The target was the bacterial Mu-like prophage protein gp37, or possibly one domain of it. The site considered here comprised a helical stretch, the loop and strand that follow it, and a loop from much later in the chain.

Target sequence: MTPYADNILACYPALIERLAAVPGVKRVLEAPDLEALAADRRIRPDDGAVYLVFDGFTPAETAGNAANLALKLSFSVILAKRQYAPNKMQYGQDGAGETLTALIRAMQGFVPKNADGQSLAAAPFSARAALPITYDEGYAFFPLRFETSVVITMKRR

Starting binder, a 123-residue nanobody (VHH): QVQLVESGGGLVQAGGSLRLSCAASGFTGTIPAMGWYRQAPGKEREFVAAIFRSGSSSYYADSVKGRFTISRDNAKNTVYLQMNSLKPEDTAVYYCAVSDYYGNVYGQDYDYWGQGTQVTVSS

Computed backbone of the complex, before any changes:
Amino acid sequence: MTPYADNILACYPALIERLAAVPGVKRVLEAPDLEALAADRRIRPDDGAVYLVFDGFTPAETAGNAANLALKLSFSVILAKRQYAPNKMQYGQDGAGETLTALIRAMQGFVPKNADGQSLAAAPFSARAALPITYDEGYAFFPLRFETSVVITMKRR
Amino acid sequence: QVQLVESGGGLVQAGGSLRLSCAASGFTGTIPAMGWYRQAPGKEREFVAAIFRSGSSSYYADSVKGRFTISRDNAKNTVYLQMNSLKPEDTAVYYCAVSDYYGNVYGQDYDYWGQGTQVTVSS
Repeated sequence: MTPYADNILACYPALIERLAAVPGVKRVLEAPDLEALAADRRIRPDDGAVYLVFDGFTPAETAGNAANLALKLSFSVILAKRQYAPNKMQYGQDGAGETLTALIRAMQGFVPKNADGQSLAAAPFSARAALPITYDEGYAFFPLRFETSVVITMKRR
Repeated sequence: QVQLVESGGGLVQAGGSLRLSCAASGFTGTIPAMGWYRQAPGKEREFVAAIFRSGSSSYYADSVKGRFTISRDNAKNTVYLQMNSLKPEDTAVYYCAVSDYYGNVYGQDYDYWGQGTQVTVSS
């Protein structure tokens, strides 16, 4: 039985650890969504913090038969970069482009596995269209998006 | 209060083995990242190995890959470094490091550091 048969988020710890190993990433944190992250005045992100959001799931276009259900899982990977001055938040911030590139390289084609070498998802992660950059209180947030899939086998009852 | 207690250092002949241990106390729950660094006299402190909470994500410096194995016991918040096929160039003070967040394992950004244990490889 695959690890995701009873846990559609079986890949989640491996995803955190993958992101934490990316050059330029200061730390990996969780957030409910980008808007909540930007609105939480108690949070002072580090330059290079990455916020991970599970965006939910949808049935795949070729969803399975009554015995199997395929789900596409969506994740936002949001890089926070310090904005040092007005008009310097553009794409010329030190290291932002390099870190975004490293994040994309780490995630495109990533096959999460457990210690036993079993796949934690039914497909490699793949990039999706990013969301618009959000600016708040001296930081820019770059919301990258990625998807994978899992297959749930239905019990007969 | 956070404390890191290192053990297992010493003098060993080239080709020999040592096992370092580092017990971390003062944490609530399982520590996200644990690692080992080393510093030889006159050199900068360098990365040796790191391991994340799951135990399946471990990282090594090229100079030790294949010879050293990092592992951890999450129940004891203890990290180990099994060092095999030791060479004179492995002589250094070995430092345990831990972090209570997931972050860049190759850098020097760990939150807490041990006092270090001497490893000397003779011959």

All structures and outcomes below came from computational prediction, and none from an assay. Residues were numbered sequentially along each chain, not by an antibody scheme. A script chose substitutions in the binder's complementarity-determining regions (CDRs), and each variant was built on and compared with the best design so far, termed the current lead. The first lead was the starting binder, which could not be placed on the target with confidence.

## Variant 1

One would expect the variant with Ser54→Pro, Ser56→Leu and Ser57→Lys, all in CDR2, to bind the target more weakly than the current lead. Small polar side chains gave way to a rigid ring, a hydrophobic branch and a positive charge. Neither design had a reliable pose, so contacts could not explain the decline, and the substitutions were dropped.

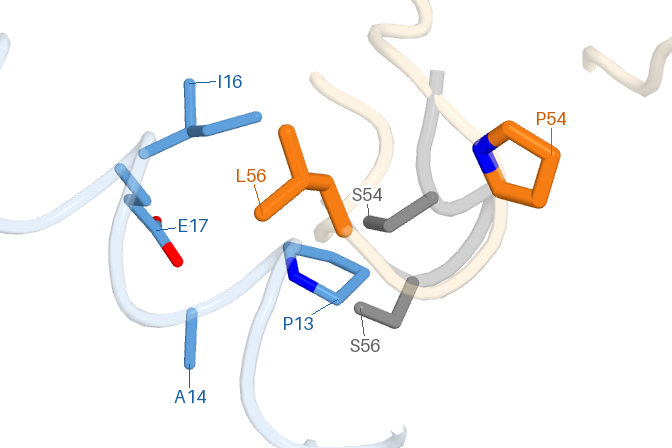
Ser56→Leu and Ser54→Pro near target Pro13, Ala14, Ile16 and Glu17, with the old binder laid onto the new pose (old side chains gray, new ones orange, target residues blue). In every panel, a dashed line is a polar contact in that particular model; the text follows the consensus of the predictions, so the two can differ.

## Variant 2

The variant combining Ser57→Asn in CDR2 with Asn104→Lys and Val105→Gln in CDR3 was predicted to bind less avidly than the current lead. CDR3 acquired longer, more flexible polar side chains. The binder's position remained uncertain, leaving the cause unknown, and the variant was discarded.

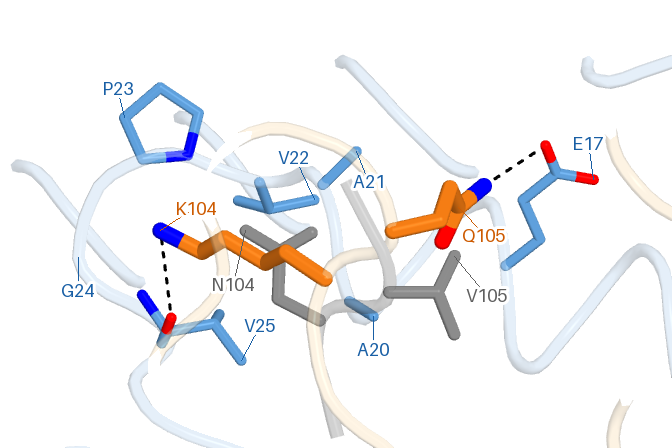
Asn104→Lys and Val105→Gln near target Glu17 and Ala20 through Val25, with the old binder laid onto the new pose.

## Variant 3

Ser54→Leu in CDR2 and Tyr102→Asp in CDR3 rendered the binder less potent in predicted binding. One loop gained hydrophobic bulk while the other exchanged an aromatic ring for a short acid. There were again no dependable contacts to interpret, and the starting binder remained the lead.

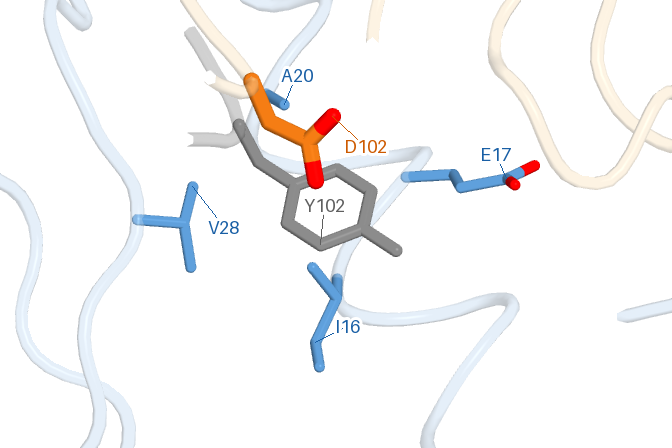
Tyr102→Asp with target Ile16, Glu17, Ala20 and Val28.

## Variant 4

According to the prediction, the CDR3 variant with Tyr101→Met, Gly103→Val and Asn104→Val bound worse than the current lead. These nonpolar side chains did not settle the binder into a defined position, so no structural reason could be assigned. They were not retained.

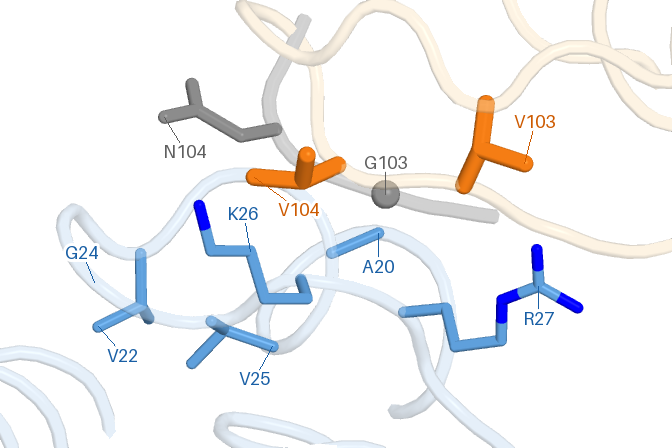
Asn104→Val and Gly103→Val with target Ala20, Val22 and Gly24 through Arg27.

## Variant 5

With Ser54→Asp in CDR2 and Tyr101→Glu and Gly103→Ile in CDR3, one would expect far tighter binding than with the current lead. A well-defined complex emerged, in which binder Glu101 formed a salt bridge with Arg27 on the target strand and binder Ile103 lay against the same residue. This pairing plausibly suited arginine, which has both a charged tip and an aliphatic stem.

Binder Asp54 rested on target Pro13 and hydrogen-bonded through its backbone to target Glu17, although this brought two negative charges close together. No single substitution could be credited, and all three were carried forward in the new lead.

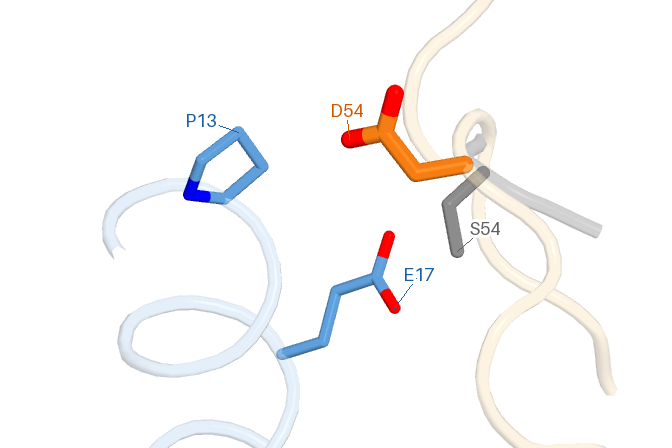
Ser54→Asp with target Pro13 and Glu17.

## Variant 6

The CDR3 variant with Asn104→Ile, Val105→Ile and Tyr106→Phe was expected to bind far less avidly than the current lead. In the lead, the Asn104 side chain hydrogen-bonded to the backbone of target Ala20, Val22 and Val25, while its main chain paired with that of target Lys26. Binder Val105 made a main-chain hydrogen bond with target Ala20 and, like binder Tyr106, lay against target Ala21. The variant had no reliable pose and was rejected. Isoleucine's inability to replace the amide's hydrogen bonds was a plausible cause.

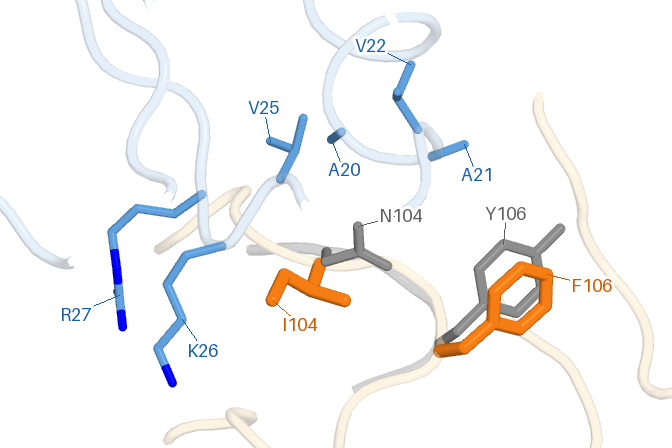
Asn104→Ile and Tyr106→Phe, laid onto the lead's pose, with target Ala20, Ala21, Val22, Val25 and Lys26.

## Variant 7

Ser57→Arg in CDR2, with Glu101→Trp and Asp109→Glu in CDR3, rendered the modelled binder far less potent. In the lead, Ser57 had no consistent contact, whereas Glu101 and Asp109 formed salt bridges with target Arg27 and Lys26, respectively. Tryptophan removed one acid facing this basic patch, and glutamate lengthened the other, which may explain why the variant could not be placed with confidence. The lead was kept.

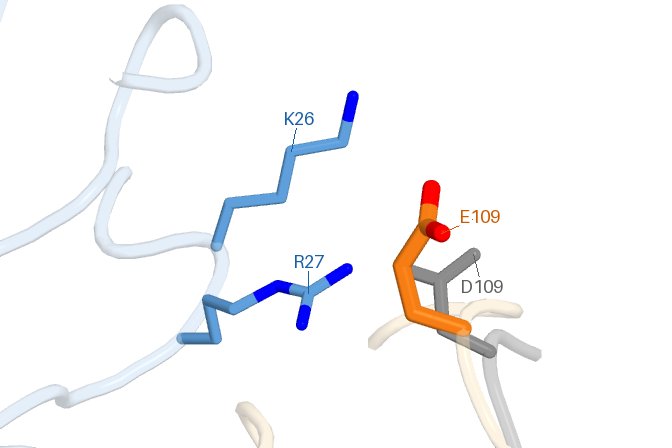
Asp109→Glu with target Lys26 and Arg27.

## Variant 8

According to the prediction, the variant with Arg53→Asn in CDR2 and Tyr102→Met and Asn104→Lys in CDR3 bound far worse than the current lead. Binder Arg53 had only grazed target Glu17, but binder Tyr102 had packed against target Ile16 and paired its backbone with target Val28. Methionine lacked that ring, and lysine was probably too long to reproduce the hydrogen bonds of binder Asn104. The pose became uncertain, and the variant was dropped.

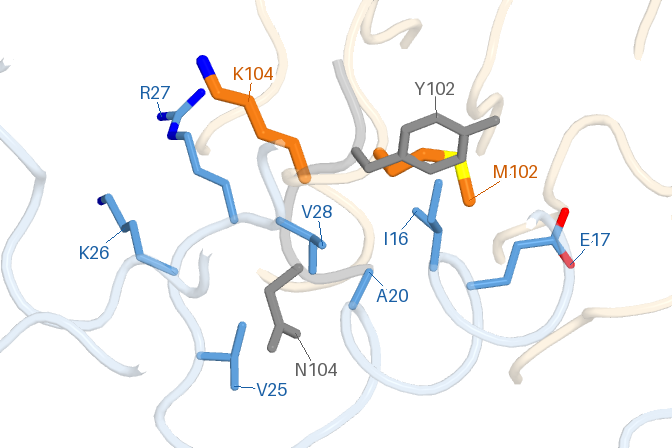
Asn104→Lys and Tyr102→Met, laid onto the lead's pose, with target Ile16, Ala20 and Val25 through Val28.

## Variant 9

One would expect Gly55→Pro and Ser56→Phe in CDR2, together with Glu101→Arg in CDR3, to give much weaker binding than the current lead. Binder Gly55 had brushed target Glu17 and Ala115, and binder Ser56 had hydrogen-bonded to that glutamate. Proline restricted the backbone, phenylalanine removed the hydroxyl, and arginine put a positive charge where an acid had paired with target Arg27. Any of these could have cost the variant its defined pose, and none was kept.

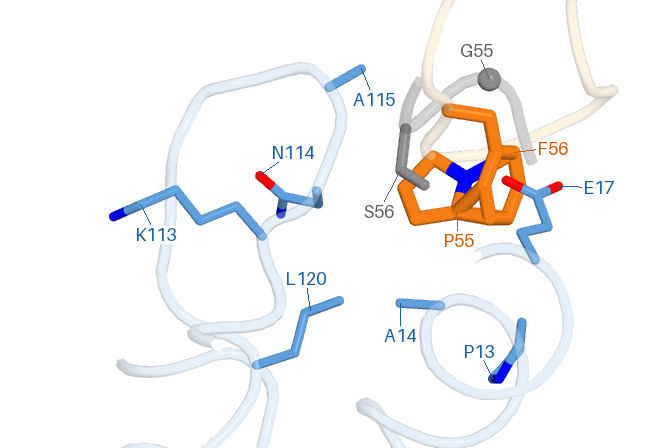
Ser56→Phe and Gly55→Pro with target Pro13, Ala14, Glu17 and Lys113 through Ala115.

## Variant 10

The variant with Ser56→Glu in CDR2 and Ile103→Gln and Asn104→Trp in CDR3 was predicted to bind far less avidly than the current lead. It gave no credible complex and was discarded. Judging from the lead, binder Glu56 may have repelled target Glu17, while glutamine offered less nonpolar surface to target Arg27. Tryptophan was probably too bulky for the place asparagine had occupied against the target backbone.

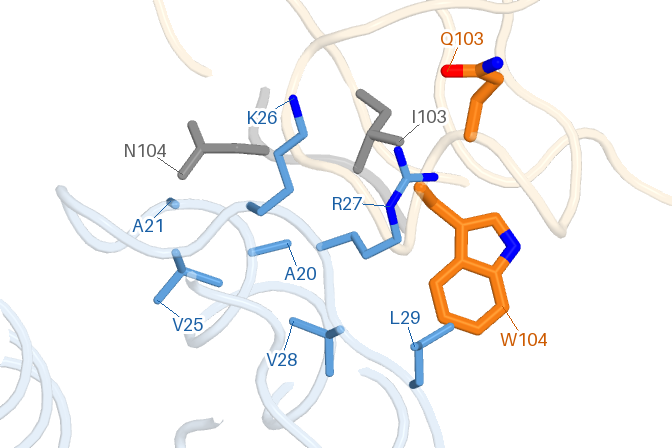
Asn104→Trp and Ile103→Gln, laid onto the lead's pose, with target Ala20, Ala21 and Val25 through Leu29.

## Variant 11

Tyr59→Arg in CDR2, with Glu101→Trp and Asn104→Phe in CDR3, made the binder far less potent in the prediction. Binder Tyr59 had covered target Ala21, a small nonpolar surface presumably better matched by a ring than by a charge. The CDR3 substitutions removed the acid paired with target Arg27 and the amide that engaged the target backbone. No dependable pose remained, and the lead was unchanged.

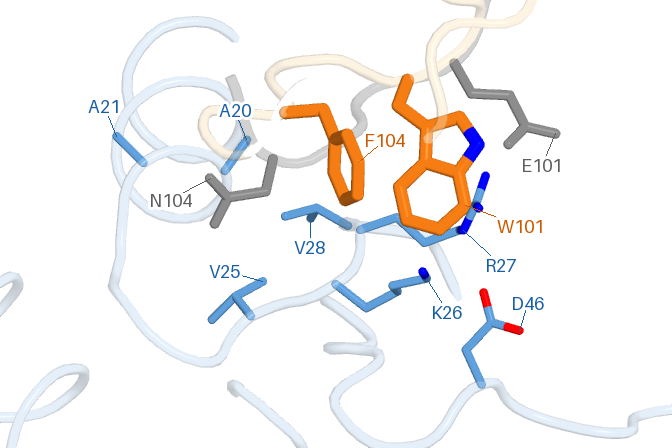
Asn104→Phe and Glu101→Trp, laid onto the lead's pose, with target Ala20, Val25, Lys26, Arg27 and Asp46.

## Variant 12

As modelled, the CDR3 variant with Tyr102→His, Asn104→Asp and Tyr106→Ala bound far worse than the current lead. Its placement was uncertain, and it was set aside. Histidine and alanine offered less surface than the tyrosines that had met target Ile16 and Ala21. Aspartate matches asparagine in size but cannot donate side-chain hydrogen bonds, so it was probably a poor partner for the target's backbone carbonyls.

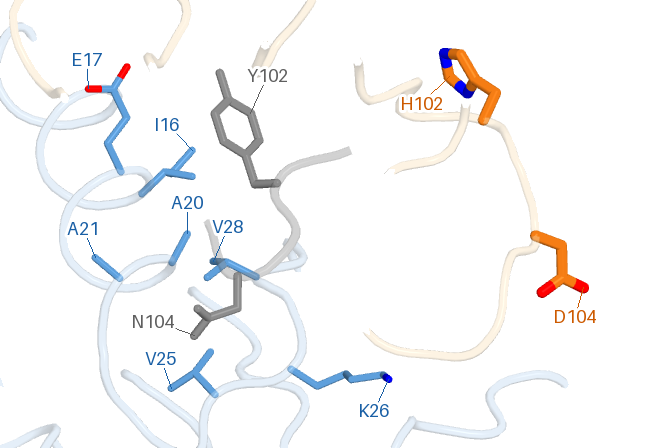
Asn104→Asp and Tyr102→His, laid onto the lead's pose, with target Ile16, Glu17, Ala20, Val25 and Val28.

## Variant 13

One would expect the CDR3 variant with Tyr102→Phe and Asn104→Asp to bind much more weakly than the current lead. Both substitutions nearly preserved shape, yet the binder could no longer be positioned reliably. Because phenylalanine retained a ring for target Ile16, the lost amide and added charge at binder position 104 seemed the likelier cause, though a role for the tyrosine hydroxyl was not excluded. Neither was retained.

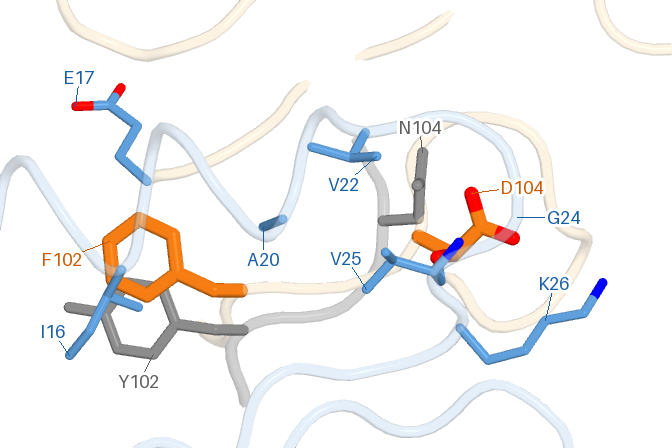
Asn104→Asp and Tyr102→Phe with target Ile16, Glu17, Ala20, Val22 and Val25.

## Variant 14

The CDR3 variant with Tyr102→Phe, Ile103→Glu and Asn104→Leu was expected to bind far less avidly than the current lead. An extra acid near target Arg27 might have been attractive, but it displaced the isoleucine that had packed there. Leucine also lacked polar side-chain atoms for the target backbone. These losses plausibly explained the unresolved pose, and the lead stood.

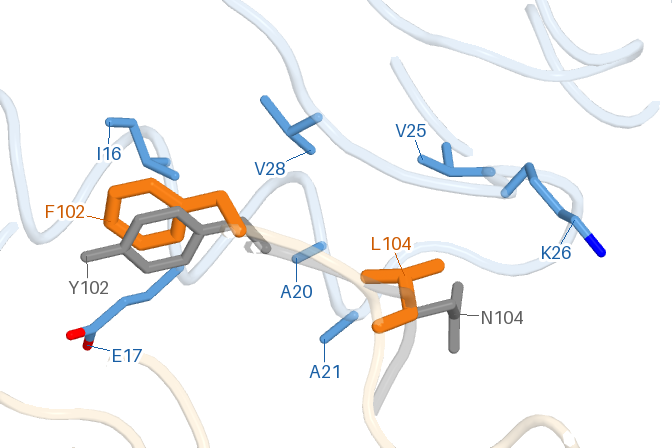
Asn104→Leu and Tyr102→Phe, laid onto the lead's pose, with target Ile16, Ala20, Val25, Lys26 and Val28.

## Variant 15

Ser57→Asn in CDR2, with Ile103→Leu and Tyr106→Ile in CDR3, rendered the binder far less potent in computed binding. Here the complex remained defined. Binder Leu103 still lay against target Arg27, and binder Asn57 gained a glancing contact with target Glu17. However, binder Ile106 scarcely reached target Ala21, and binder Asp54 lost its backbone hydrogen bond to target Glu17. A poorer fit along the helix may have contributed, although these modest changes did not fully explain so large a decline. The variant was rejected.

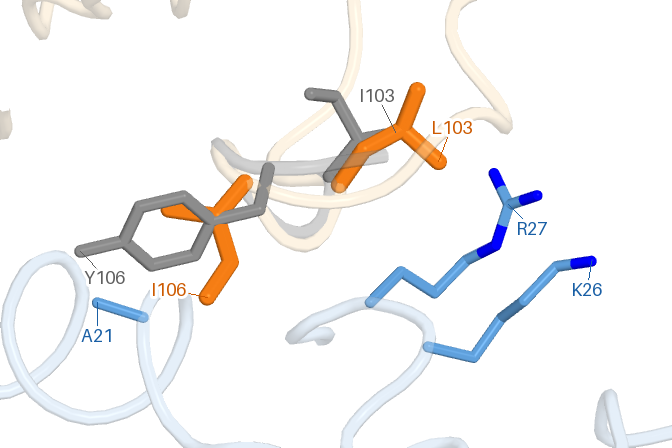
Ile103→Leu and Tyr106→Ile with target Ala21, Lys26 and Arg27.

## Variant 16

According to the prediction, the variant with Phe52→Arg and Tyr59→Glu in CDR2 and Tyr106→His in CDR3 bound far worse than the current lead. In the lead, Phe52 lay across target Glu17 and Ala20, and both tyrosines met target Ala21. Charged or more polar groups are costly to bury against alanine methyls, which may explain why no convincing pose was found. The lead was retained.

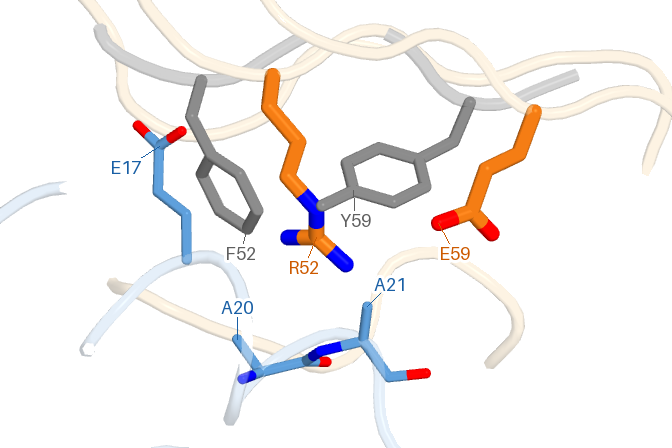
Phe52→Arg and Tyr59→Glu with target Glu17, Ala20 and Ala21.

## Variant 17

One would expect the variant with Asp54→Glu in CDR2 and Val105→Pro in CDR3 to bind more tightly than the current lead. Binder Glu54 kept the contact with target Pro13 and the backbone hydrogen bond to target Glu17. It also packed against that glutamate without the earlier close approach of like charges, suggesting that the longer side chain relieved repulsion.

Binder Pro105 stayed against target Ala21 but, having no backbone NH, gave up the hydrogen bond with target Ala20. A stiffer loop may have compensated, or the other substitution may have outweighed a loss. Both passed into the new lead.

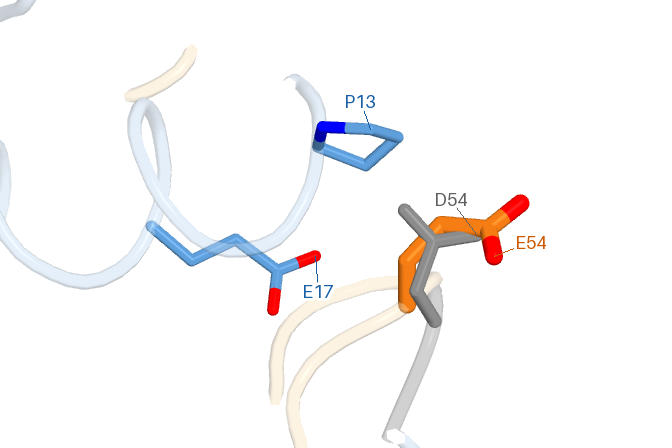
Asp54→Glu with target Pro13 and Glu17.

## Variant 18

The variant with Ala33→Leu in CDR1, Gly55→Ala in CDR2 and Asp100→Thr in CDR3 was predicted to bind more avidly than the current lead. Where glycine had only skimmed target Glu17, binder Ala55 hydrogen-bonded to it through the backbone and packed against target Ala14. Binder Asp109 gained a salt bridge with target Arg27 and ceased to pack against target Lys26. Binder positions 33 and 100 had no persistent target contact before or after, so alanine offered the most direct explanation, though indirect effects remained possible. All three substitutions were kept.

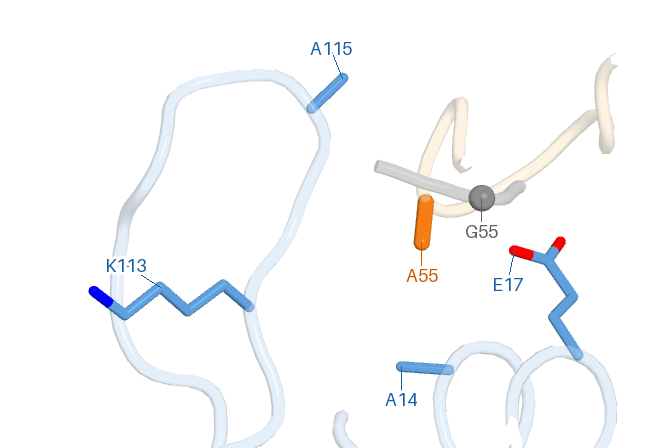
Gly55→Ala with target Ala14, Glu17, Lys113 and Ala115.

## Final design and target preferences

Variant 18 was the best design overall, with a confidently modelled interface and far better predicted binding than the starting binder. It carried Ala33→Leu, Ser54→Glu, Gly55→Ala, Asp100→Thr, Tyr101→Glu, Gly103→Ile and Val105→Pro.

Final sequence: QVQLVESGGGLVQAGGSLRLSCAASGFTGTIPLMGWYRQAPGKEREFVAAIFREASSSYYADSVKGRFTISRDNAKNTVYLQMNSLKPEDTAVYYCAVSTEYINPYGQDYDYWGQGTQVTVSS

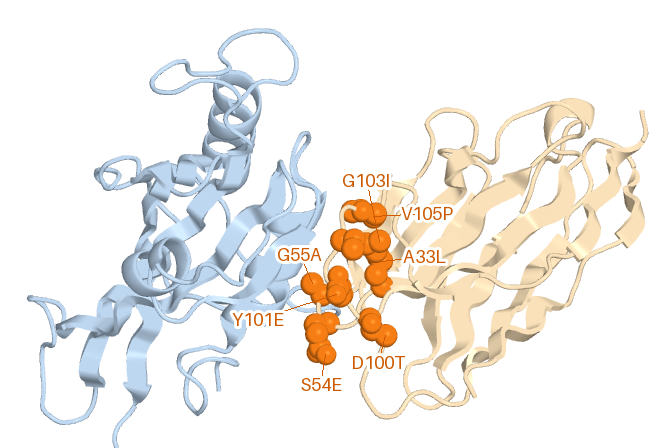
The whole final complex, with the target pale blue, the binder pale orange and side chains that differ from the start as orange spheres.

Because substitutions were always made in groups, preferences at individual positions remained inferences. Along the target strand, the predictions favored acids at binder positions 101 and 109 and isoleucine at 103, all engaging target Arg27. They also favored binder Tyr102, with its side chain against target Ile16 and Glu17 and its backbone paired with target Val28. Where the target helix gave way to a loop, they favored the small neutral amide of binder Asn104, and every variant that replaced it fared worse.

Along the helix, the predictions favored binder Glu54 and Ala55, which met target Pro13 and Ala14 while presenting their backbone to target Glu17. Target Ala20 and Ala21 were covered by the rings of binder Phe52, Tyr59 and Pro105. The predictions disfavored combinations that removed the acid at binder position 101, placed charges against the target's helical alanines, replaced binder Tyr102 or Tyr106, enlarged binder Ser56, or exchanged binder Asn104 for a hydrophobic or charged residue, even the similarly shaped aspartate.